Design review of a nanobody against an archaeal KEOPS Pcc1-like subunit

Target, the Pcc1-like subunit of the KEOPS complex: MKPESQLTFSFETHTEAAALGSVLRPEIKSDSRVKTMLEIKDSQLLLTINATDRNAFRSTVNSYARWIRLYEDIGGIE

Starting binder, a 119-residue nanobody: QVQLVESGGGLVQAGGSLRLSCAASGIISSILEIGWYRQAPGKERELVAGILWVGSYTYYADSVKGRFTISRDNAKNTVYLQMNSLKPEDTAVYYCAADVDSPDNDQYWGQGTQVTVSS

Predicted complex (target, then binder):
């Protein structure tokens, strides 16, 4: 098992981190292949992803990357 | 289609530093993230670090956290892996891979670059 990774998103303000967190939290899912946790610390959003294999990890990270790209396209992060 | 070319590998003494480069070309707008992987002889290929193409969001394997830094130069469409405090255990062929926004979650790989860390 493992890949285990923590995605760290750093922002200028806590408000920006919390805004992305609010968008991502409803999309946070865990199943038998992937466990995902979201935390907000100061002006950082921490997304911890534990997956049983590399493909499950890739799929999960790519799904969040698509969400982040959409969020940035509509002006949510800047 | 995305093409990746790695460079910067070599022989280095333990405690030394190397910077790997991954130059991307092709349909750059399709890239979701670029990751660095490594494979030592007789071992499985393992994730080392990754960077999302949007923003400056990065992640690292525990074994390299604090020693390796991934970064991106948007003007050159190039991702770097700065490797500091190298250990013999870091000896491997290092590959970059691009995950693209496609229905099949397509992934494109470079040719690899050898990093050898001597005691």

The site combines a target strand, Ser5 to Phe9, with a helical surface running from Arg54 to Glu72. Leu20 and the loop residues Phe11 and Ile77 also belong to it. Both chains are numbered sequentially, so nanobody positions follow no antibody numbering scheme.

All structures and binding effects described here are computed predictions, not experimental measurements. Each round mutates the reference, the best design so far, and is compared with it. The first reference is the starting nanobody, for which no reliable binding orientation is predicted.

Round 1. Gly55Leu in CDR2 and Gln107Glu in CDR3 together give a poorer predicted binder. One adds a hydrophobic side chain and the other a negative charge. Neither the reference nor the variant docks reliably, so contacts cannot explain the loss, and the two effects cannot be separated.

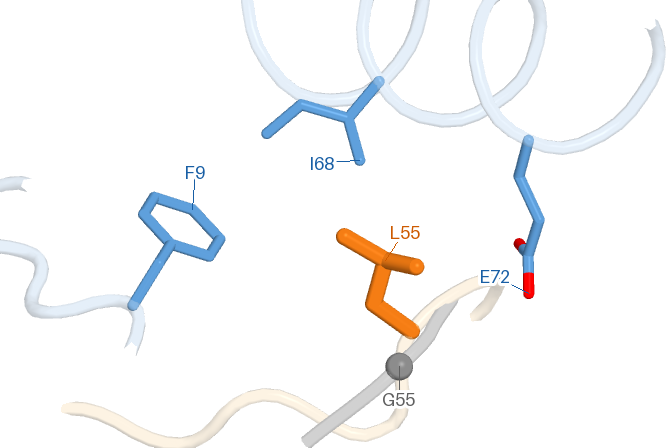
Gly55Leu near target Phe9, Ile68 and Glu72, with the old side chain in gray, the new one in orange and target residues in blue. Here and below, any dashes link polar atoms that lie close in one sampled model; the text goes by what most predictions agree on, which may be fewer bonds.

Round 2. Asp99Ser in CDR3 leaves predicted binding about the same. The variant has a defined pose, in which Ser99 hydrogen bonds to target Arg58. A hydroxyl can accept a hydrogen bond from arginine but cannot balance its charge. The original aspartate has no dependable contacts for comparison, and the mutation is not kept.

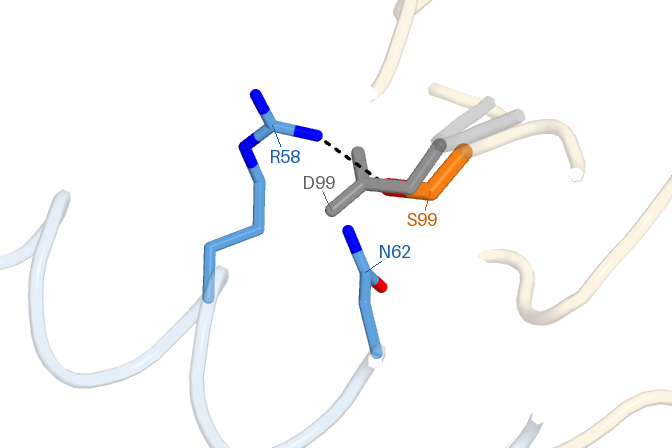
Asp99Ser with target Arg58 and Asn62.

Round 3. Gly55Asp with Tyr57Trp, both in CDR2, is expected to reduce affinity. The loop gains a charge and a larger aromatic ring while losing a flexible glycine. The variant's placement is as uncertain as the reference's, which leaves the cause open.

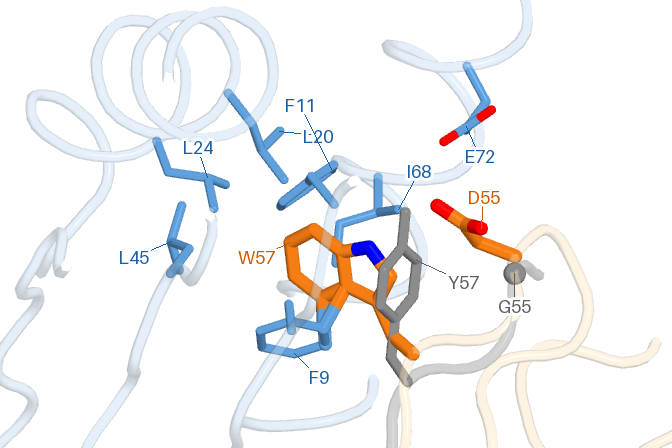
Gly55Asp and Tyr57Trp with target residues including Phe9, Phe11, Leu20, Ile68 and Glu72.

Round 4. With Ser29Thr and Leu32Met in CDR1, the nanobody is predicted to bind worse. Both mutations are conservative: threonine adds a methyl group, and methionine replaces a branched hydrophobic side chain with a more flexible one. No trustworthy pose emerges to account for the result.

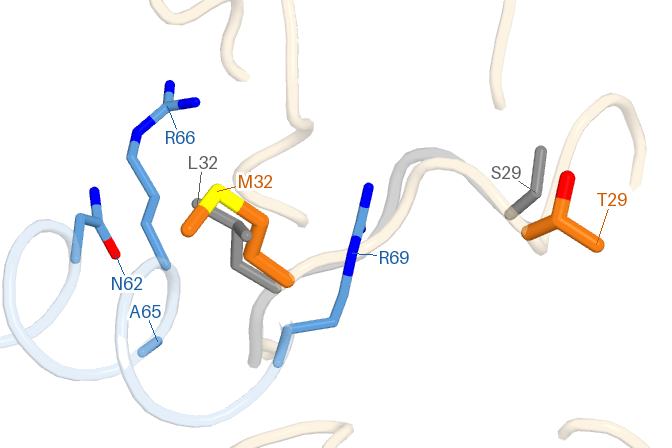
Ser29Thr and Leu32Met with target Asn62, Ala65, Arg66 and Arg69.

Round 5. Leu32Glu in CDR1 and Asp101Asn in CDR3 make a poorer predicted binder. In effect, a negative charge moves from one loop to the other at the cost of a hydrophobic side chain. The pose remains unresolved, so neither mutation can be tied to a lost interaction.

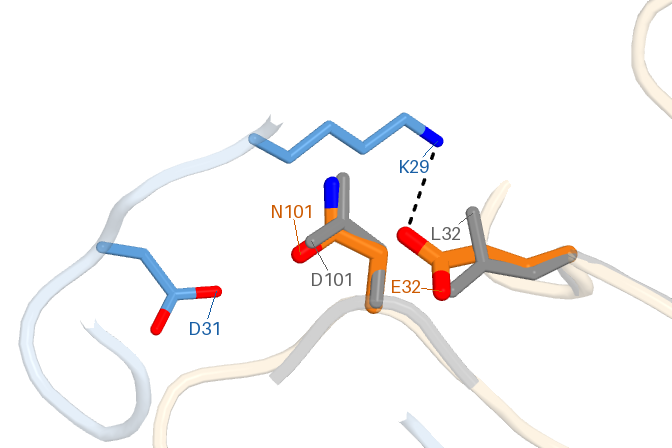
Leu32Glu and Asp101Asn with target Lys29 and Asp31, the old binder laid onto the new pose.

Round 6. Gly55Leu on its own is expected to reduce affinity. The leucine is therefore unfavorable in the starting nanobody even without the Gln107Glu that accompanied it in round 1. Again, there are no reliable contacts to say why.

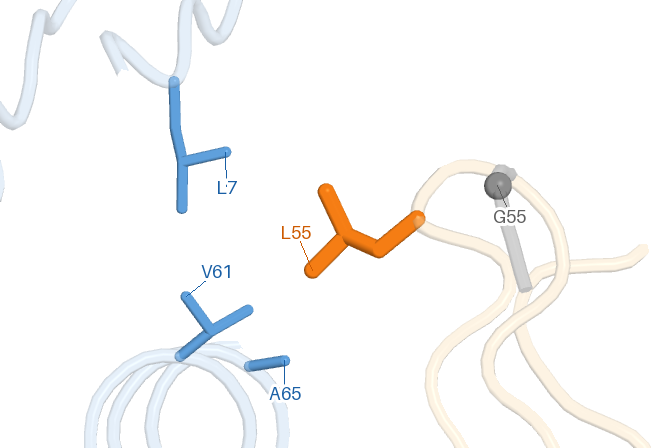
Gly55Leu with target Leu7, Val61 and Ala65, the old binder laid onto the new pose.

Round 7. The Leu32Trp variant is predicted to bind worse. Tryptophan keeps this CDR1 position hydrophobic but is much bulkier, and the nanobody still finds no settled orientation. Methionine, glutamate and tryptophan have now all appeared here in poorer designs, although only tryptophan is tested alone.

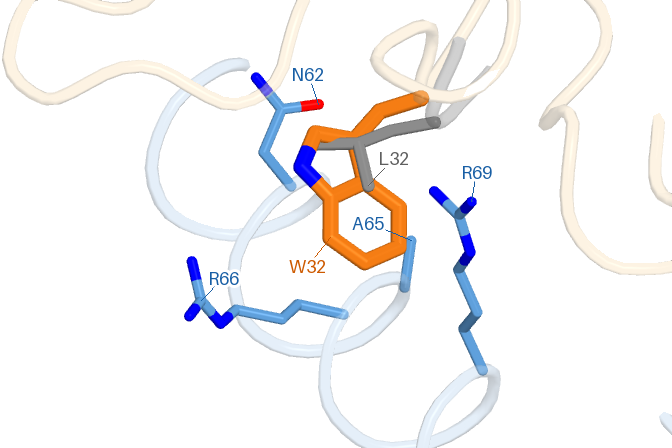
Leu32Trp with target Asn62, Ala65, Arg66 and Arg69.

Round 8. Asn105Asp in CDR3 has little effect on expected affinity. In the variant's pose, Asp105 forms a salt bridge with target Arg66 and a backbone hydrogen bond to Arg58. An acid suits these basic neighbors, but the pairing brings no overall gain, and Asn105 stays.

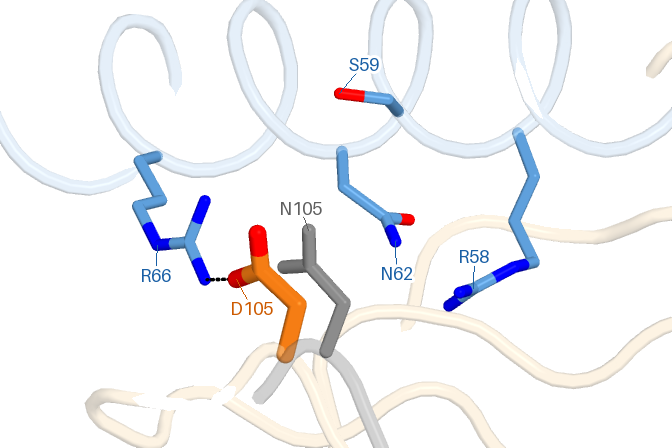
Asn105Asp with target Arg58, Ser59, Asn62 and Arg66.

Round 9. Glu33Thr in CDR1 with Ser102His in CDR3 is predicted to bind about as well as the reference. Thr33 only grazes target Val61, Asn62 and Ala65, and His102 only brushes Arg66. Such marginal contacts fit the lack of change, and the starting nanobody remains the reference.

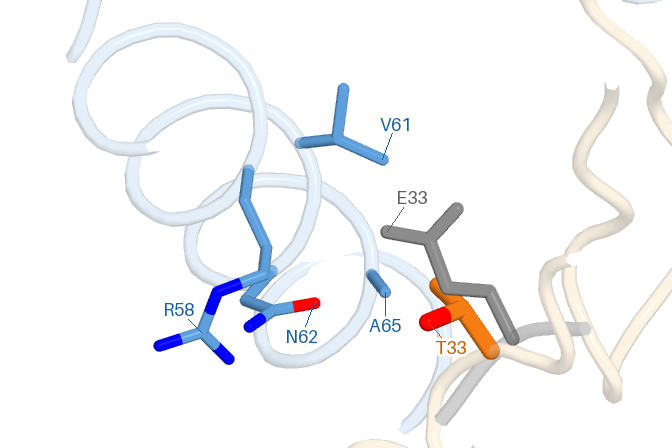
Glu33Thr with target Arg58, Val61, Asn62 and Ala65.

Round 10. Tyr57Gly in CDR2 gives a far better predicted binder. The nanobody now has a defined pose, with Gly57 lying lightly against target Leu7, Thr8 and Phe9. Glycine contributes almost no contact itself, so the gain probably comes from removing an obstacle. The tyrosine ring may keep CDR2 away from the target strand, or the loop may need a backbone shape that glycine adopts more easily. Either reading fits the poor result of the tryptophan-containing pair in round 3. This variant becomes the reference.

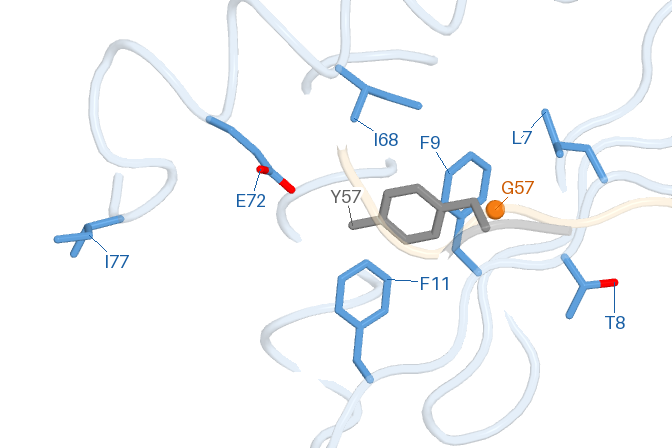
Tyr57Gly with target residues including Leu7, Thr8, Phe9 and Phe11.

Round 11. Gln107Glu in CDR3 is expected to enhance affinity. Gln107 packs against target Arg58, and the similarly sized glutamate keeps that packing while adding salt bridges to Arg54 and Arg58. Elsewhere, framework Tyr37 gains a hydrogen bond to target Arg54, and binder Tyr60 loses a backbone hydrogen bond to target Ser5. Charge complementarity is the likely source of the gain. The same mutation is part of the poorer pair in round 1, where the nanobody has no settled pose. Glu107 joins Gly57 in the reference.

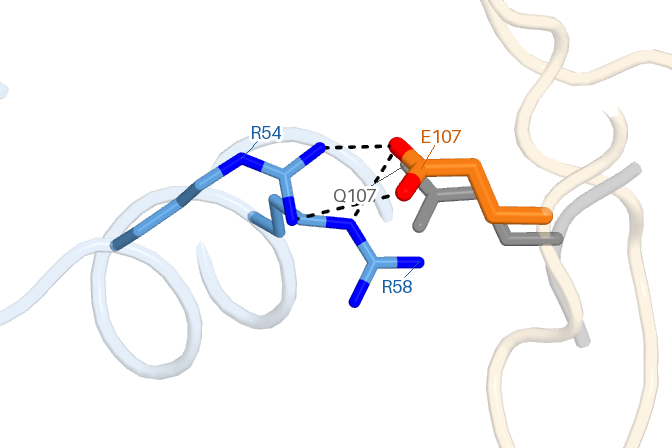
Gln107Glu with target Arg54 and Arg58.

Round 12. With Glu33Gln in CDR1 and Gly55Leu in CDR2, the design is predicted to bind better. Glu33 rests against target Val61, whereas the neutral Gln33 hydrogen bonds to Asn62. Gly55 has only glancing contact with target Ile68 and Glu72, whereas Leu55 packs into a hydrophobic patch formed by Phe9, Phe11, Ile68 and Ile77. Binder Leu52 also gains packing on target Leu7 and Val61, and binder Val54 on Ala65, although binder Ser56 loses its hydrogen bond to the backbone of target Ser10.

The credit cannot be divided between the mutations. Still, Leu55 appears in poorer designs in rounds 1 and 6, which suggests that it depends on context, perhaps needing Gly57 to bring the loop within reach of the patch. Both mutations are carried into the reference.

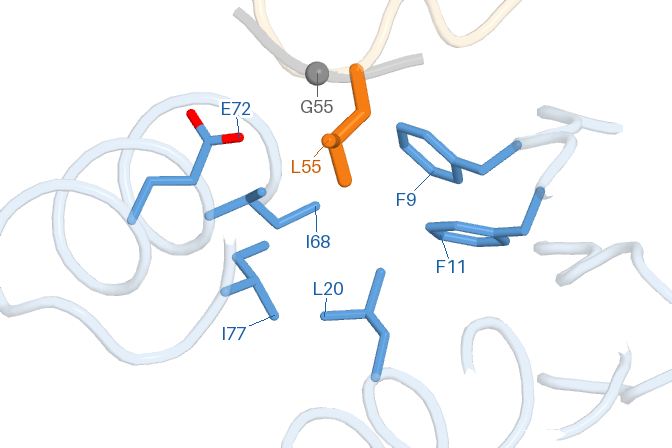
Gly55Leu with target Phe9, Phe11, Leu20, Ile68, Glu72 and Ile77.

Round 13. Ser30Arg in CDR1 with Leu55Gln in CDR2 is expected to reduce affinity. Position 30 is only in slight contact with target Arg69, before and after. Gln55 still packs on target Phe9 and Ile68 but lets go of Phe11 and Ile77, and neighboring binder Val54 loses its packing on Ala65 and Ile68. A polar amide in the hydrophobic patch is the likelier cause, though repulsion between the new arginine and Arg69 could contribute. The reference is unchanged.

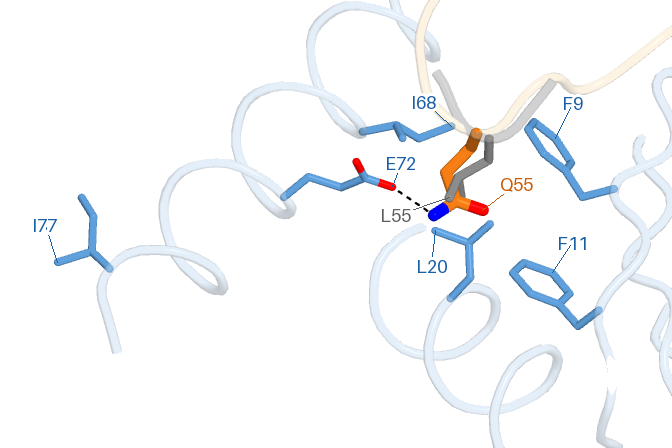
Leu55Gln with target Phe9, Phe11, Leu20, Ile68, Glu72 and Ile77.

Round 14. Tyr59Met in CDR2 yields a far poorer predicted binder. In the reference, Tyr59 packs against target Ser5, Leu7 and Phe57, spanning strand and helix. With methionine, the nanobody can no longer be placed reliably. The broad, rigid ring seems to provide an anchor that a flexible hydrophobic chain cannot replace, and Tyr59 stays.

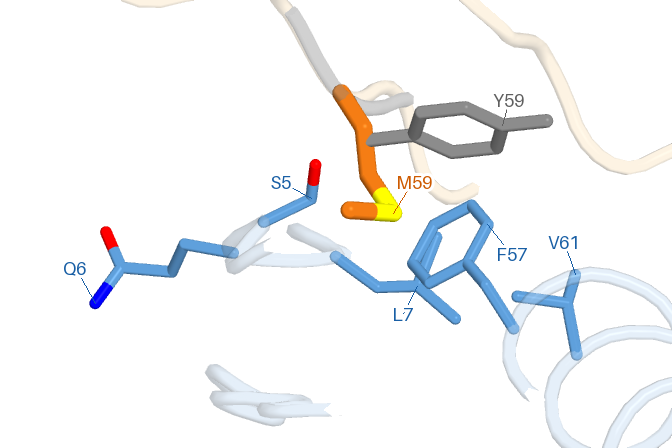
Tyr59Met with target Ser5, Gln6, Leu7, Phe57 and Val61, the variant laid onto the earlier design's pose.

Round 15. The combination of Leu55Met in CDR2 and Glu107Ser in CDR3 is predicted to bind worse. Met55 keeps the leucine's packing partners and also reaches target Leu20. Ser107 hydrogen bonds to target Arg58 but gives up the salt bridges to Arg54 and Arg58.

The surrounding interface shifts too. Binder Arg45 gains a backbone hydrogen bond to target Arg54, while binder Leu47 and Tyr59 gain packing on Phe57 and Val61, respectively. Binder Tyr37 loses its hydrogen bond to Arg54, and binder Val54 and Tyr59 lose their packing on Ala65 and Ser5. Removing the charge is the more plausible cause, in line with round 11, but methionine is not tested alone. Neither mutation is kept.

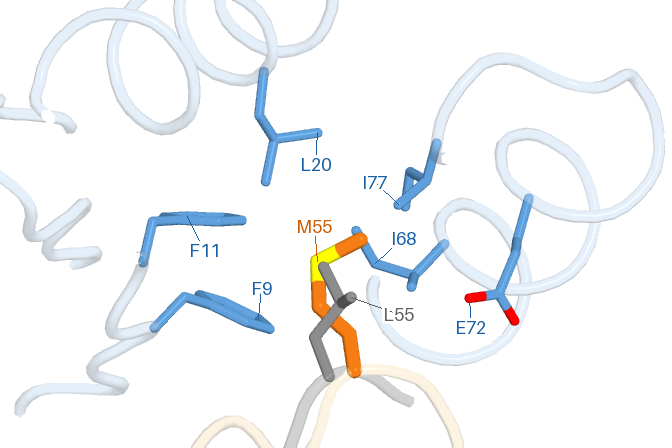
Leu55Met with target Phe9, Phe11, Leu20, Ile68, Glu72 and Ile77.

Round 16. Leu52Tyr in CDR2 is expected to reduce affinity sharply. Leu52 sits against target Leu7, Phe9, Val61 and Ala65. Tyrosine keeps most of these partners but trades Phe9 for packing and a hydrogen bond with Asn62. Binder Gln33 loses its own hydrogen bond to Asn62 and binder Asp99 its packing there, while binder Asp101 gains packing on target Arg69. The larger, polar-tipped ring appears to fit the hydrophobic surface less well and to displace the existing partners of Asn62. Leu52 is retained.

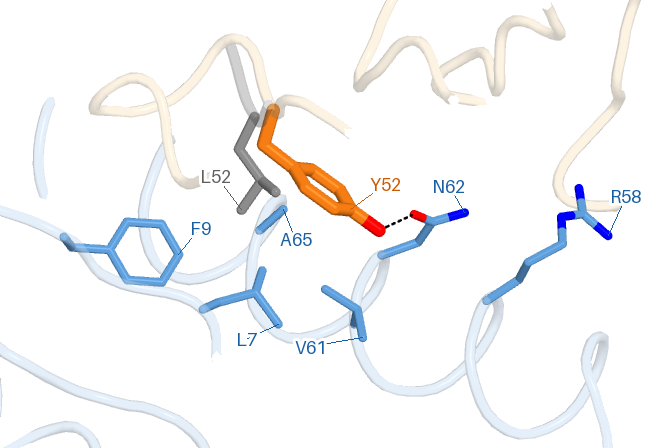
Leu52Tyr with target Leu7, Phe9, Arg58, Val61, Asn62 and Ala65.

Round 17. Ser30Val in CDR1 with Leu52Pro in CDR2 is predicted to bind far worse. The variant has no dependable pose. Ser30 only skims target Arg69 in the reference, whereas Leu52 packs against both strand and helix, so proline is the stronger suspect. It shortens the side chain and constrains the backbone, although an effect of valine cannot be excluded. The pair is discarded.

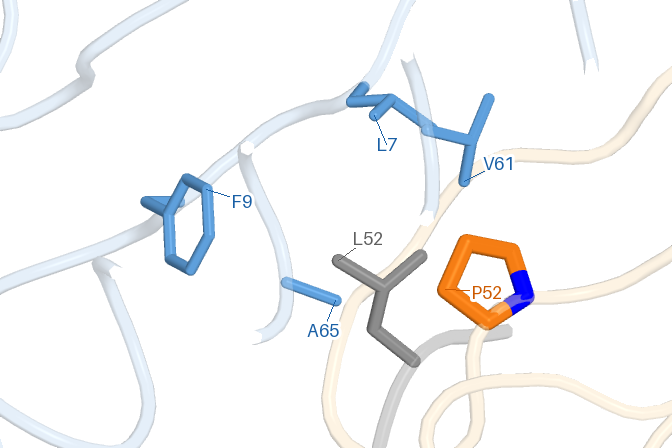
Leu52Pro with target Leu7, Phe9, Val61 and Ala65.

The best design overall is the reference from round 12, carrying Glu33Gln, Gly55Leu, Tyr57Gly and Gln107Glu. It is a far better predicted binder than the starting nanobody, and its interface is modelled with confidence.

Final sequence: QVQLVESGGGLVQAGGSLRLSCAASGIISSILQIGWYRQAPGKERELVAGILWVLSGTYYADSVKGRFTISRDNAKNTVYLQMNSLKPEDTAVYYCAADVDSPDNDEYWGQGTQVTVSS

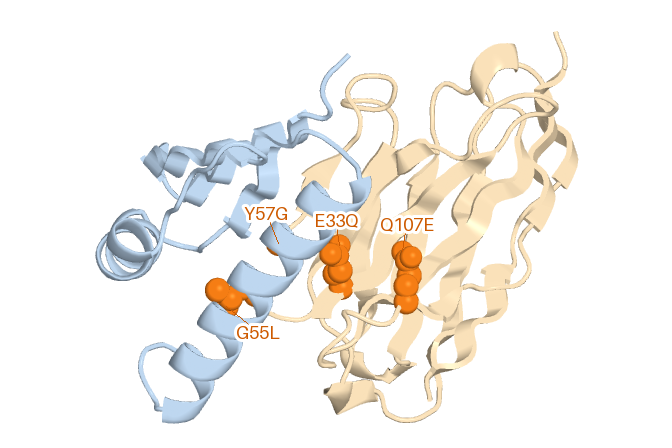
The final complex, with the target in pale blue, the binder in pale orange and side chains that differ from the start as orange spheres.

Along the target strand and the adjoining hydrophobic surface, the predictions favor a closely fitting CDR2. That means glycine at binder position 57, beside a backbone hydrogen bond between binder Thr58 and target Thr8, and an aromatic ring at 59 against Ser5, Leu7 and Phe57. It also means medium-sized aliphatic side chains: Leu52 between strand and helix, Val54 against Ala65, Ile68 and Arg69, and, with Gly57 in place, Leu55 in the patch around Phe9 and Phe11.

On the arginine-rich helix, the predictions favor well-placed acidic and polar groups. Binder Glu107 pairs with target Arg54 and Arg58, Asp99 with Arg58, and Asp101 with Arg66, while framework Tyr37 and Trp109 pack on Arg54. Binder Gln33, Asp99 and Asn105 hydrogen bond to target Asn62, and binder Leu32 packs on Asn62, Ala65 and Arg66. Among these positions, the clearest case for charge is at 107; an extra acid at 105 brings no predicted gain in the starting nanobody.

The predictions argue against a bulky residue at binder position 57, losing the ring at 59, and tyrosine at 52. With less certainty, since they come paired with other mutations, they also disfavor proline at 52, a polar side chain at 55 and serine in place of the acid at 107.